Student: The target is the ribonuclease P protein component from Planctomycetia, with this sequence: MAFRFQKSDRLLTSFEFQRVYESGMHAADDTLVVIVSPNSLAISRLGLAVSRKAGNAVMRNCWKRRIREAFRTTRSDFPIGLDIVVRPRKGGTPDSRLIHQSLSRLINKASKKTDSQSSSGGMTG

The starting nanobody, numbered sequentially rather than by an antibody scheme, is: QVKLQESGGGLVQPGGSLRLSCASSVPIDDFILMGWYRQAPGKQRELVAGIFDDGMTVYADSVKGRFTISRDDAKNTVFLQMNSLTTEDTAVYYCNALYIDDDTRERYWGQGTQVTVSS

Computed backbone of the complex, before any changes:
């Protein structure tokens, strides 16, 4: 029950990824780059963007598996209703502990930028 | 510093084909997303096709099955093969690239290339 990761928890289409890149806010550290965009759903969804620059197939699958695990186990620590794209940081390592530490921190950092952007309207707000 | 140069536009008959090229002044594997937008007179600029750095592609519904986006990292170039063209495809086509790093998010545009499909 608690830490499930279902197909509905994923960004599935290239169009969904494109939308997050178009309108999302990002945060990064030495391990991950995270881009978030509000969605109109009652859940947050995860998209994995692990390019060939992250390594060979074994390394890329390691990144994907460890990011999914971190997302599944930390999702209570960040807001619902976000579409979240996660990328390995250039030169980063797929260390499970580092990914776990970074993921919720970066999602929260980026999501605060989306709150500022949507509610601010500028200096007068 | 980053420059995108489109080529391959022109005049073509309905049912014809064109191949657009977008050459980048920097390695294209630095961009997370490259692609093509188009703008017809009096209309908003719209996405035509995109290609991500992992090879995933996206297409507007109106061009699916007729257009193919591809990339050649050695040539720092993205291509748009446009088949079965109709007058509805007449527009200025813009190359676009999205760069995201640490604290930087940059979007670069080419100057555009005209595609005209004569009726």
């Amino acid at each position: 029950m608690a830490f499930r990761f279902q197909k509905s928890d994923r960004l599935l289409t290239s169009f969904e990824f494109q939308r997050v890149y178009e309108s999302g806010m990002h945060a990064a550290d030495d391990t991950l780059v995270v881009i978030v965009s509000p969605n109109s759903l009652a859940i947050s969804r995860l998209g994995l963007a692990v390019s060939r620059k992250a390594g060979n197939a074994v390394m890329r699958n390691c990144w994907k598996r460890r990011i999914r695990e971190a997302f599944r186990t930390t999702r209570s620590d960040f807001p619902i209703g976000l579409d979240i794209v996660v990328r390995p940081r250039k030169g980063g390592t797929p260390d499970s502990r580092l990914i776990h530490q970074s993921l919720s921190r970066l999602i929260n950092k980026a999501s605060k930028k989306t709150d500022s952007q949507s509610s601010s309207g500028g200096m007068t707000g | 510093q980053v420059k995108l140069q489109e080529s391959g536009g022109g005049l073509v008959q309905p049912g014809g084909s064109l191949r657009l090229s977008c050459a980048s002044s920097v390695p294209i594997d630095d961009f997370i997303l490259m692609g093509w937008y188009r703008q017809a007179p009096g209309k908003q600029r719209e996405l035509v096709a995109g290609i991500f750095d992992d090879g995933m592609t996206v297409y507007a519904d109106s061009v699916k099955g007729r257009f193919t986006i591809s990339r050649d990292d050695a040539k720092n170039t993205v291509f748009l093969q446009m088949n079965s063209l109709t007058t509805e495809d007449t527009a200025v086509y813009y190359c676009n690239a999205l760069y995201i790093d640490d604290d930087t998010r940059e979007r670069y545009w080419g100057q555009g290339t005209q595609v005209t499909v004569s009726s």

Tutor: Every structure and every effect on binding here comes from computation, not experiment.

Student: Could D30N+I32L strengthen binding?

Tutor: No, it is predicted to weaken it. In the binder's CDR1, Asp30 forms a salt bridge with target Lys53, and Ile32 rests against target Tyr21 and Arg87. The variant cannot be placed with confidence, so its contacts are unknown and neither substitution can be singled out. The starting design remains our template.

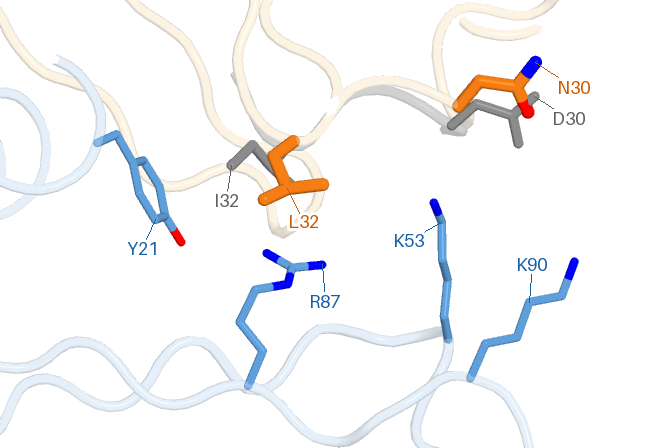
D30N+I32L near target Tyr21, Lys53, Arg87 and Lys90, with old side chains gray, new ones orange and target residues blue. In every panel, a dashed line is a polar contact in that particular model; only those that persist from model to model count as bonds in the text.

Student: Is D53T+L98I an upgrade over the template?

Tutor: No, it's a predicted downgrade. Asp53 in CDR2 touches target Ser51 and pairs with Arg87, while neutral threonine keeps no stable contact. In CDR3, Leu98 lies against target Tyr21, but isoleucine meets Glu22 instead. Binder Asp30 also loses its salt bridge. Lost charge pairing plausibly contributes, though the two substitutions aren't separated.

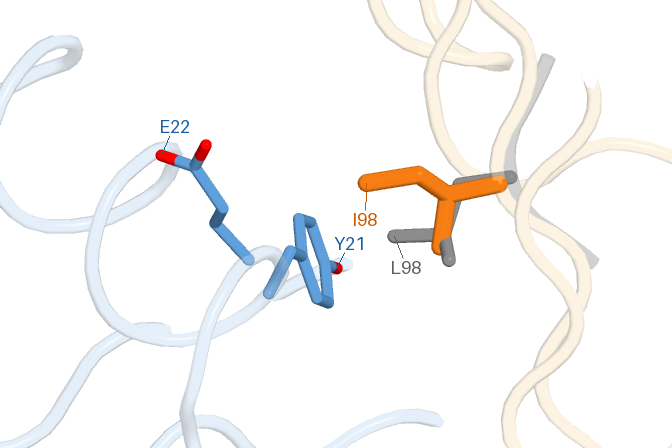
L98I beside target Tyr21 and Glu22.

Student: How would you classify binding after D102L: increased, decreased or unchanged?

Tutor: Increased, in the prediction. This CDR3 position keeps its backbone hydrogen bond to target His26, and leucine settles against target Asp29 and Arg89. Binder Asp101 gives up its own bond to His26 and takes over the salt bridge to Arg89. The benefit may come from removing a negative charge near the target's Asp29 while keeping Arg89 paired. Leu102 enters the template.

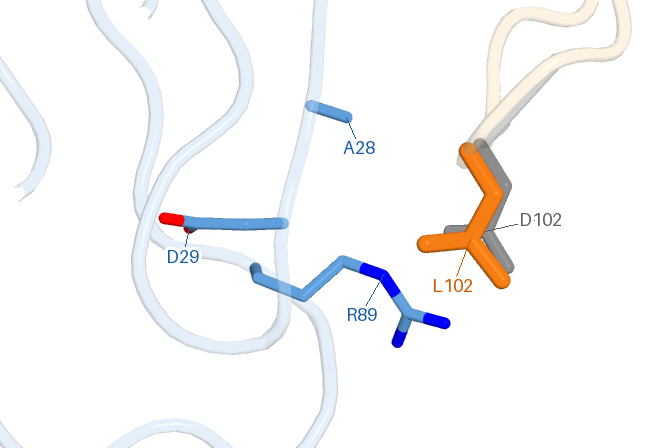
D102L among target Ala28, Asp29 and Arg89.

Student: Might D103S boost binding?

Tutor: No, modelled binding stays about level. Aspartate and serine at this CDR3 position both just graze target His26, so there seems little to gain or lose. We keep Asp103.

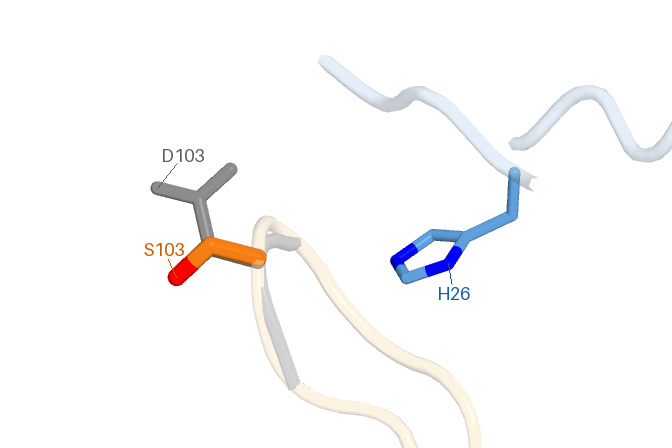
D103S near target His26.

Student: Does L102G improve on the template?

Tutor: No, it's a sideways move in the model. Glycine loses leucine's contacts with target Asp29 and Arg89 but keeps the backbone bond to His26, and binder Arg105 gains a hydrogen bond to the backbone of target Gly24. This suggests that shedding aspartate matters more than adding leucine's bulk. Leu102 stays.

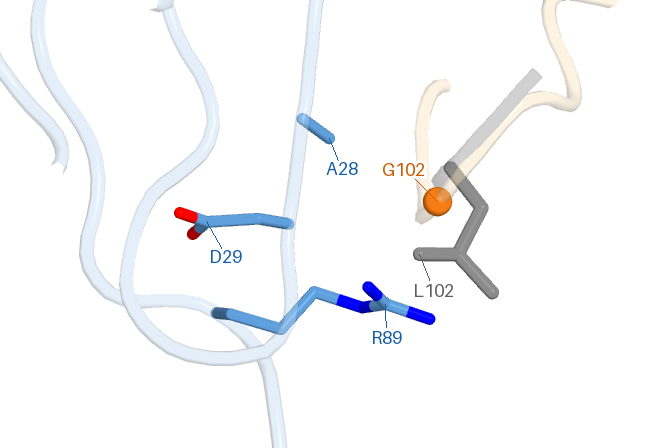
L102G with target Ala28, Asp29 and Arg89.

Student: Where does M56F+L102W leave binding?

Tutor: Sharply decreased, by prediction. Flexible Met56 in CDR2 fits against Ser14 and Phe17 on a target helix, whereas the rigid phenylalanine only skims Ser14. Trp102 keeps leucine's contacts and adds target Asp30. The loss at 56 is a plausible cause, but the bulky tryptophan may share responsibility.

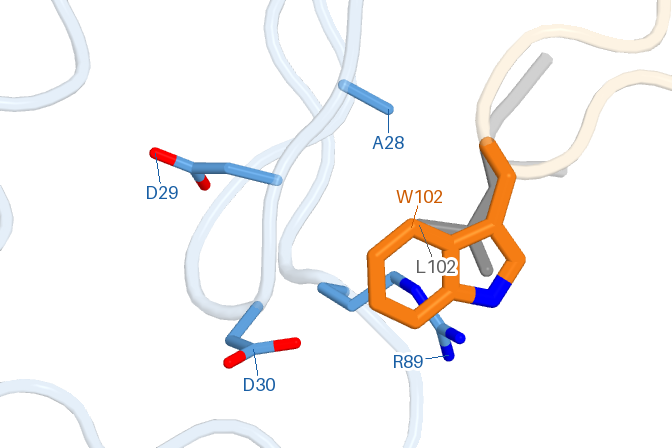
L102W beside target Ala28, Asp29, Asp30 and Arg89.

Student: Could M56K+I100T tighten binding?

Tutor: No, it is expected to weaken it greatly. Lys56 loses target Phe17 and hardly reaches Ser14. In CDR3, Ile100 sits against target His26, while the smaller, polar threonine only brushes His26 and Val33. Binder Thr104 gains a backbone bond to His26, but that apparently cannot offset looser packing at two sites.

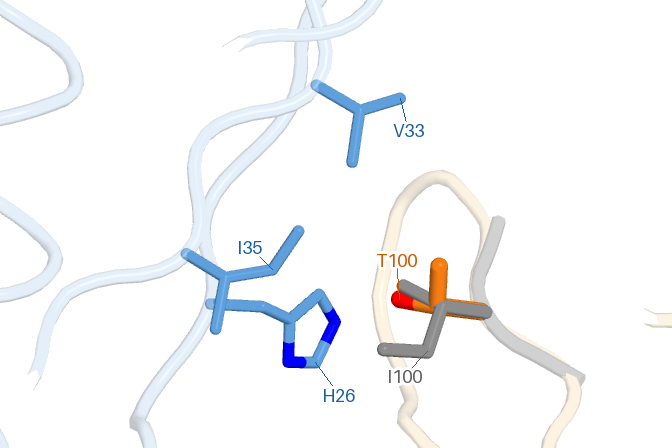
I100T facing target His26, Val33 and Ile35.

Student: Is D30N alone an upgrade?

Tutor: No, the prediction is a sideways move. Asparagine gives up the salt bridge to target Lys53 and finds no lasting replacement, so that bridge looks dispensable. The first step's decline therefore points to I32L or to the combination. The template keeps Asp30.

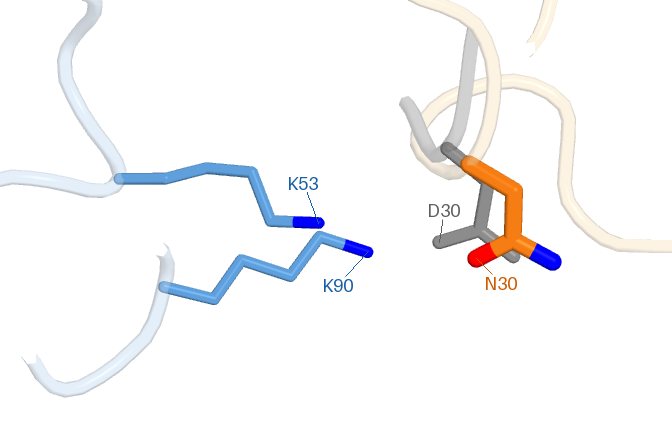
D30N near target Lys53 and Lys90.

Student: Which way does I32V+L33K move binding?

Tutor: Predicted binding increases. In CDR1, the smaller Val32 retains isoleucine's contacts with target Tyr21 and Arg87. Leu33 leans on Tyr21, whereas lysine lies along target Gln18 and hydrogen-bonds to it, as framework Tyr37 loses its bond to that residue. A long chain with a polar tip may suit this polar stretch of helix, but neither substitution can take the credit alone. Both join the template.

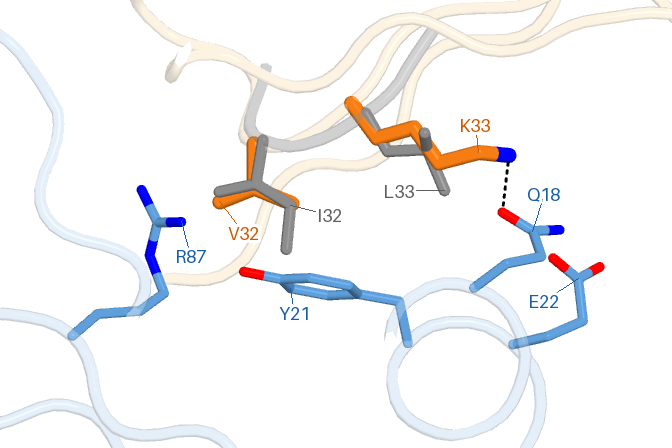
I32V+L33K with target Gln18, Tyr21, Glu22 and Arg87.

Student: Could V32F+D54E enhance binding?

Tutor: No, it likely reduces computed binding. Phe32 adds target Val33 and Ile35 to valine's contacts. In CDR2, Asp54 only skirts the target from Leu48 to Ser51, while the longer glutamate presses against Ala49 and Ser51. These added contacts don't explain the decline, though crowding is a possibility.

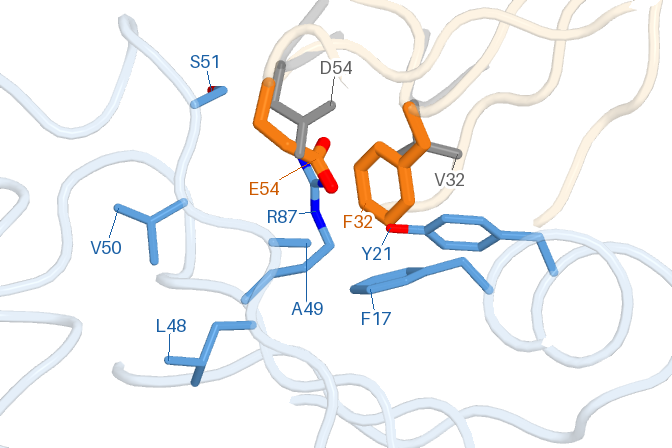
V32F+D54E among target Phe17, Tyr21, Leu48 to Ser51, and Arg87.

Student: Does F52M beat the template?

Tutor: No, the two are about even in the model. Methionine at this CDR2 position covers the same target residues as phenylalanine, namely Phe17, Gln18 and Tyr21, and binder Lys33 gains a salt bridge to target Glu22. An aromatic ring seems unnecessary here, but Phe52 stays in the template.

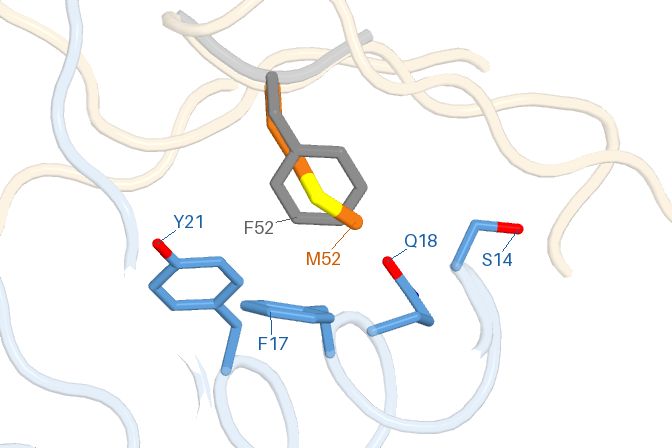
F52M against target Ser14, Phe17, Gln18 and Tyr21.

Student: How do you classify D29P+F52L?

Tutor: As a large predicted decrease. In CDR1, the binder's Asp29 rests against target Lys53, while proline makes a backbone hydrogen bond to it. Leu52 holds target Phe17 and Tyr21 but loses Gln18, although binder Lys33 again pairs with Glu22. Proline may constrain the loop, or branched leucine may cover the helix less well. This step cannot distinguish the two.

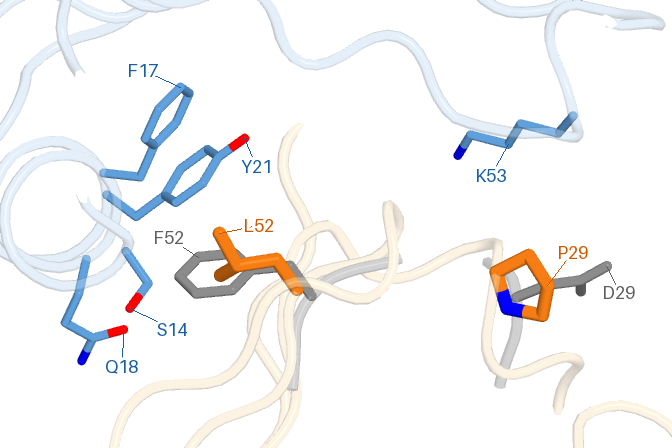
D29P+F52L with target Ser14, Phe17, Gln18, Tyr21 and Lys53.

Student: Might K33I+T104V strengthen binding?

Tutor: No, expected binding holds about steady. Ile33 loses lysine's hydrogen bond to target Gln18 and scarcely touches it. At 104 in CDR3, threonine and valine both merely graze target His26. Lysine's bond thus seems inessential, which cautions against crediting it for the earlier gain. The template is unchanged.

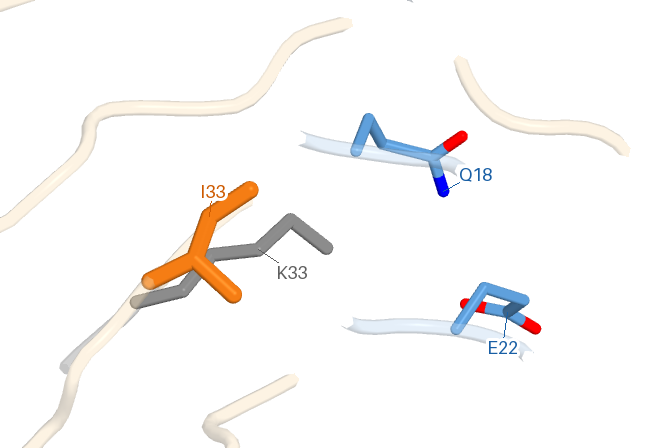
K33I near target Gln18 and Glu22.

Student: Is L102D an upgrade on the current template?

Tutor: No, it's a steep predicted downgrade. Aspartate forms a salt bridge with target Arg89, but the position loses its backbone bond to His26 and its contact with target Asp29. Binder Asp101 regains a bond to His26. Since glycine is tolerated here, missing bulk is an unlikely explanation. A negative charge near the target's Asp29 fits better, and shows how a salt bridge can come at a net cost.

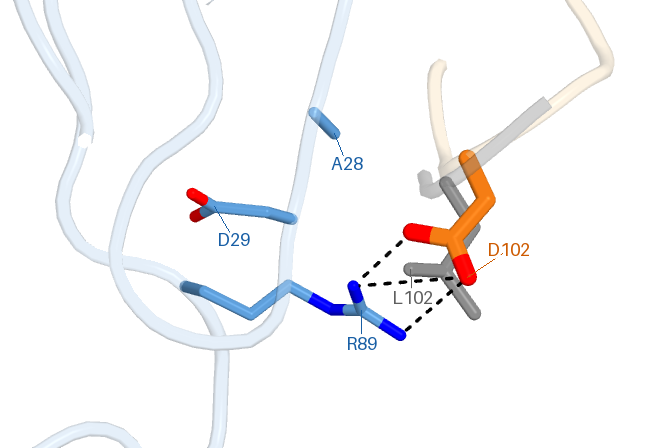
L102D beside target Ala28, Asp29 and Arg89.

Student: What does V32Y+R107Y do to binding?

Tutor: It decreases it greatly, according to the model. Tyr32 keeps valine's contacts and adds a hydrogen bond to target Arg87. In CDR3, Arg107's salt bridge to target Glu22 gives way to a tyrosine hydrogen bond with the backbone of Tyr21. Binder Asp30 loses its bridge too. The new hydrogen bonds apparently don't compensate, but either substitution could be responsible.

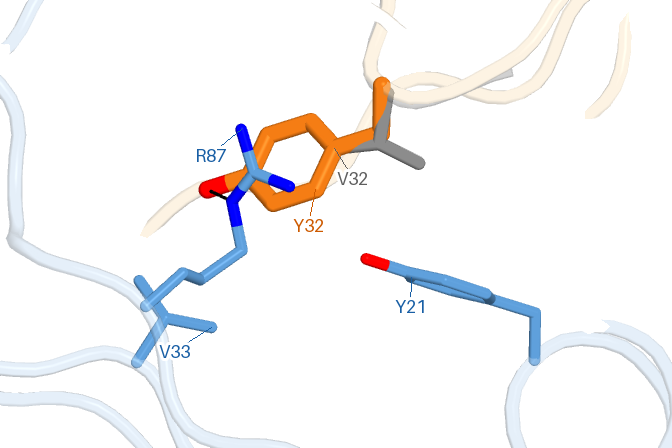
V32Y with target Tyr21, Val33 and Arg87.

Student: Could V32Y by itself boost binding?

Tutor: No, predicted binding falls, though less than with the pair. Tyrosine still meets target Tyr21 and Arg87, and binder Asp29 gains a salt bridge to Lys53, so the contacts don't explain the drop. Together with the phenylalanine variant, this suggests a large ring fits poorly at 32. The milder loss also implies that replacing Arg107 carries its own cost, at least alongside Tyr32.

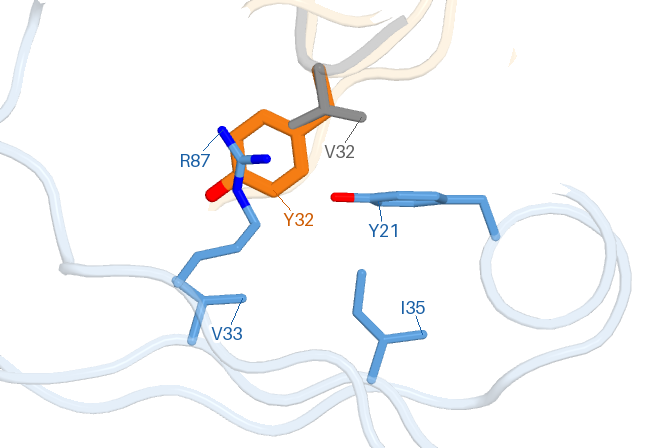
V32Y among target Tyr21, Val33, Ile35 and Arg87.

Student: Is F52M+M56R an upgrade over the template?

Tutor: Yes, it's a predicted upgrade. Met52 keeps phenylalanine's contacts, and binder Lys33 pairs with target Glu22. Arg56 preserves methionine's packing against target Ser14 and Phe17 and adds a hydrogen bond to the backbone of Leu48. Because F52M alone is level, arginine probably supplies the gain, at least with Met52 present. Lysine at 56 makes no such bond, so arginine's reach and hydrogen-bonding tip may matter more than charge alone. Both substitutions are kept.

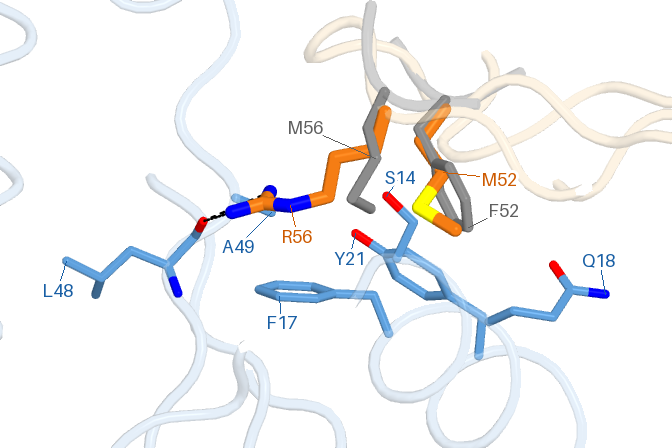
F52M+M56R with target Ser14, Phe17, Gln18, Tyr21, Leu48 and Ala49.

Student: Which design comes out best overall?

Tutor: This one, carrying I32V+L33K+F52M+M56R+D102L. It is predicted to bind far better than the starting design, with a confidently modelled interface. Its sequence is: QVKLQESGGGLVQPGGSLRLSCASSVPIDDFVKMGWYRQAPGKQRELVAGIMDDGRTVYADSVKGRFTISRDDAKNTVFLQMNSLTTEDTAVYYCNALYIDLDTRERYWGQGTQVTVSS

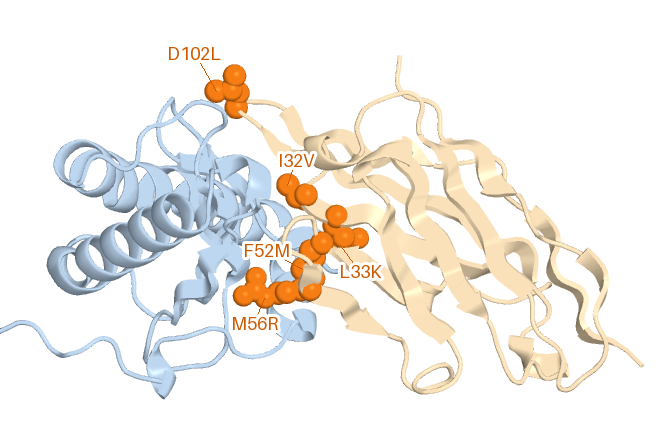
The final complex, with the target pale blue, the binder pale orange and side chains that differ from the start as orange spheres.

Student: What does this target want from a binder?

Tutor: The predictions favor nonpolar cover for the target helix running from Ser14 to Glu22. On the binder, that means a compact residue such as valine at 32, methionine or phenylalanine at 52, and Val58 and Leu98 alongside. At 56 they favor arginine, which lies against the helix while reaching the backbone of target Leu48.

Around that patch, the best model pairs target Glu22 with binder Lys33 and Arg107, target Arg87 with binder Asp53, and target Arg89 with binder Asp101. In CDR3, Ile100 covers target His26 and Ile35, and position 102 does best with an uncharged residue, leucine or glycine, whose backbone bonds to His26. Binder positions 30, 33, 103 and 104 tolerate the replacements tried in the steps that come out level.

The clearest things to avoid are aspartate at 102 and a large aromatic ring at 32. Losing Asp53, Arg107 or the packing at 56 and 100 also looks risky, though that evidence comes from paired substitutions. Throughout, the predictions favor a suitable fit and charge over simply adding contacts.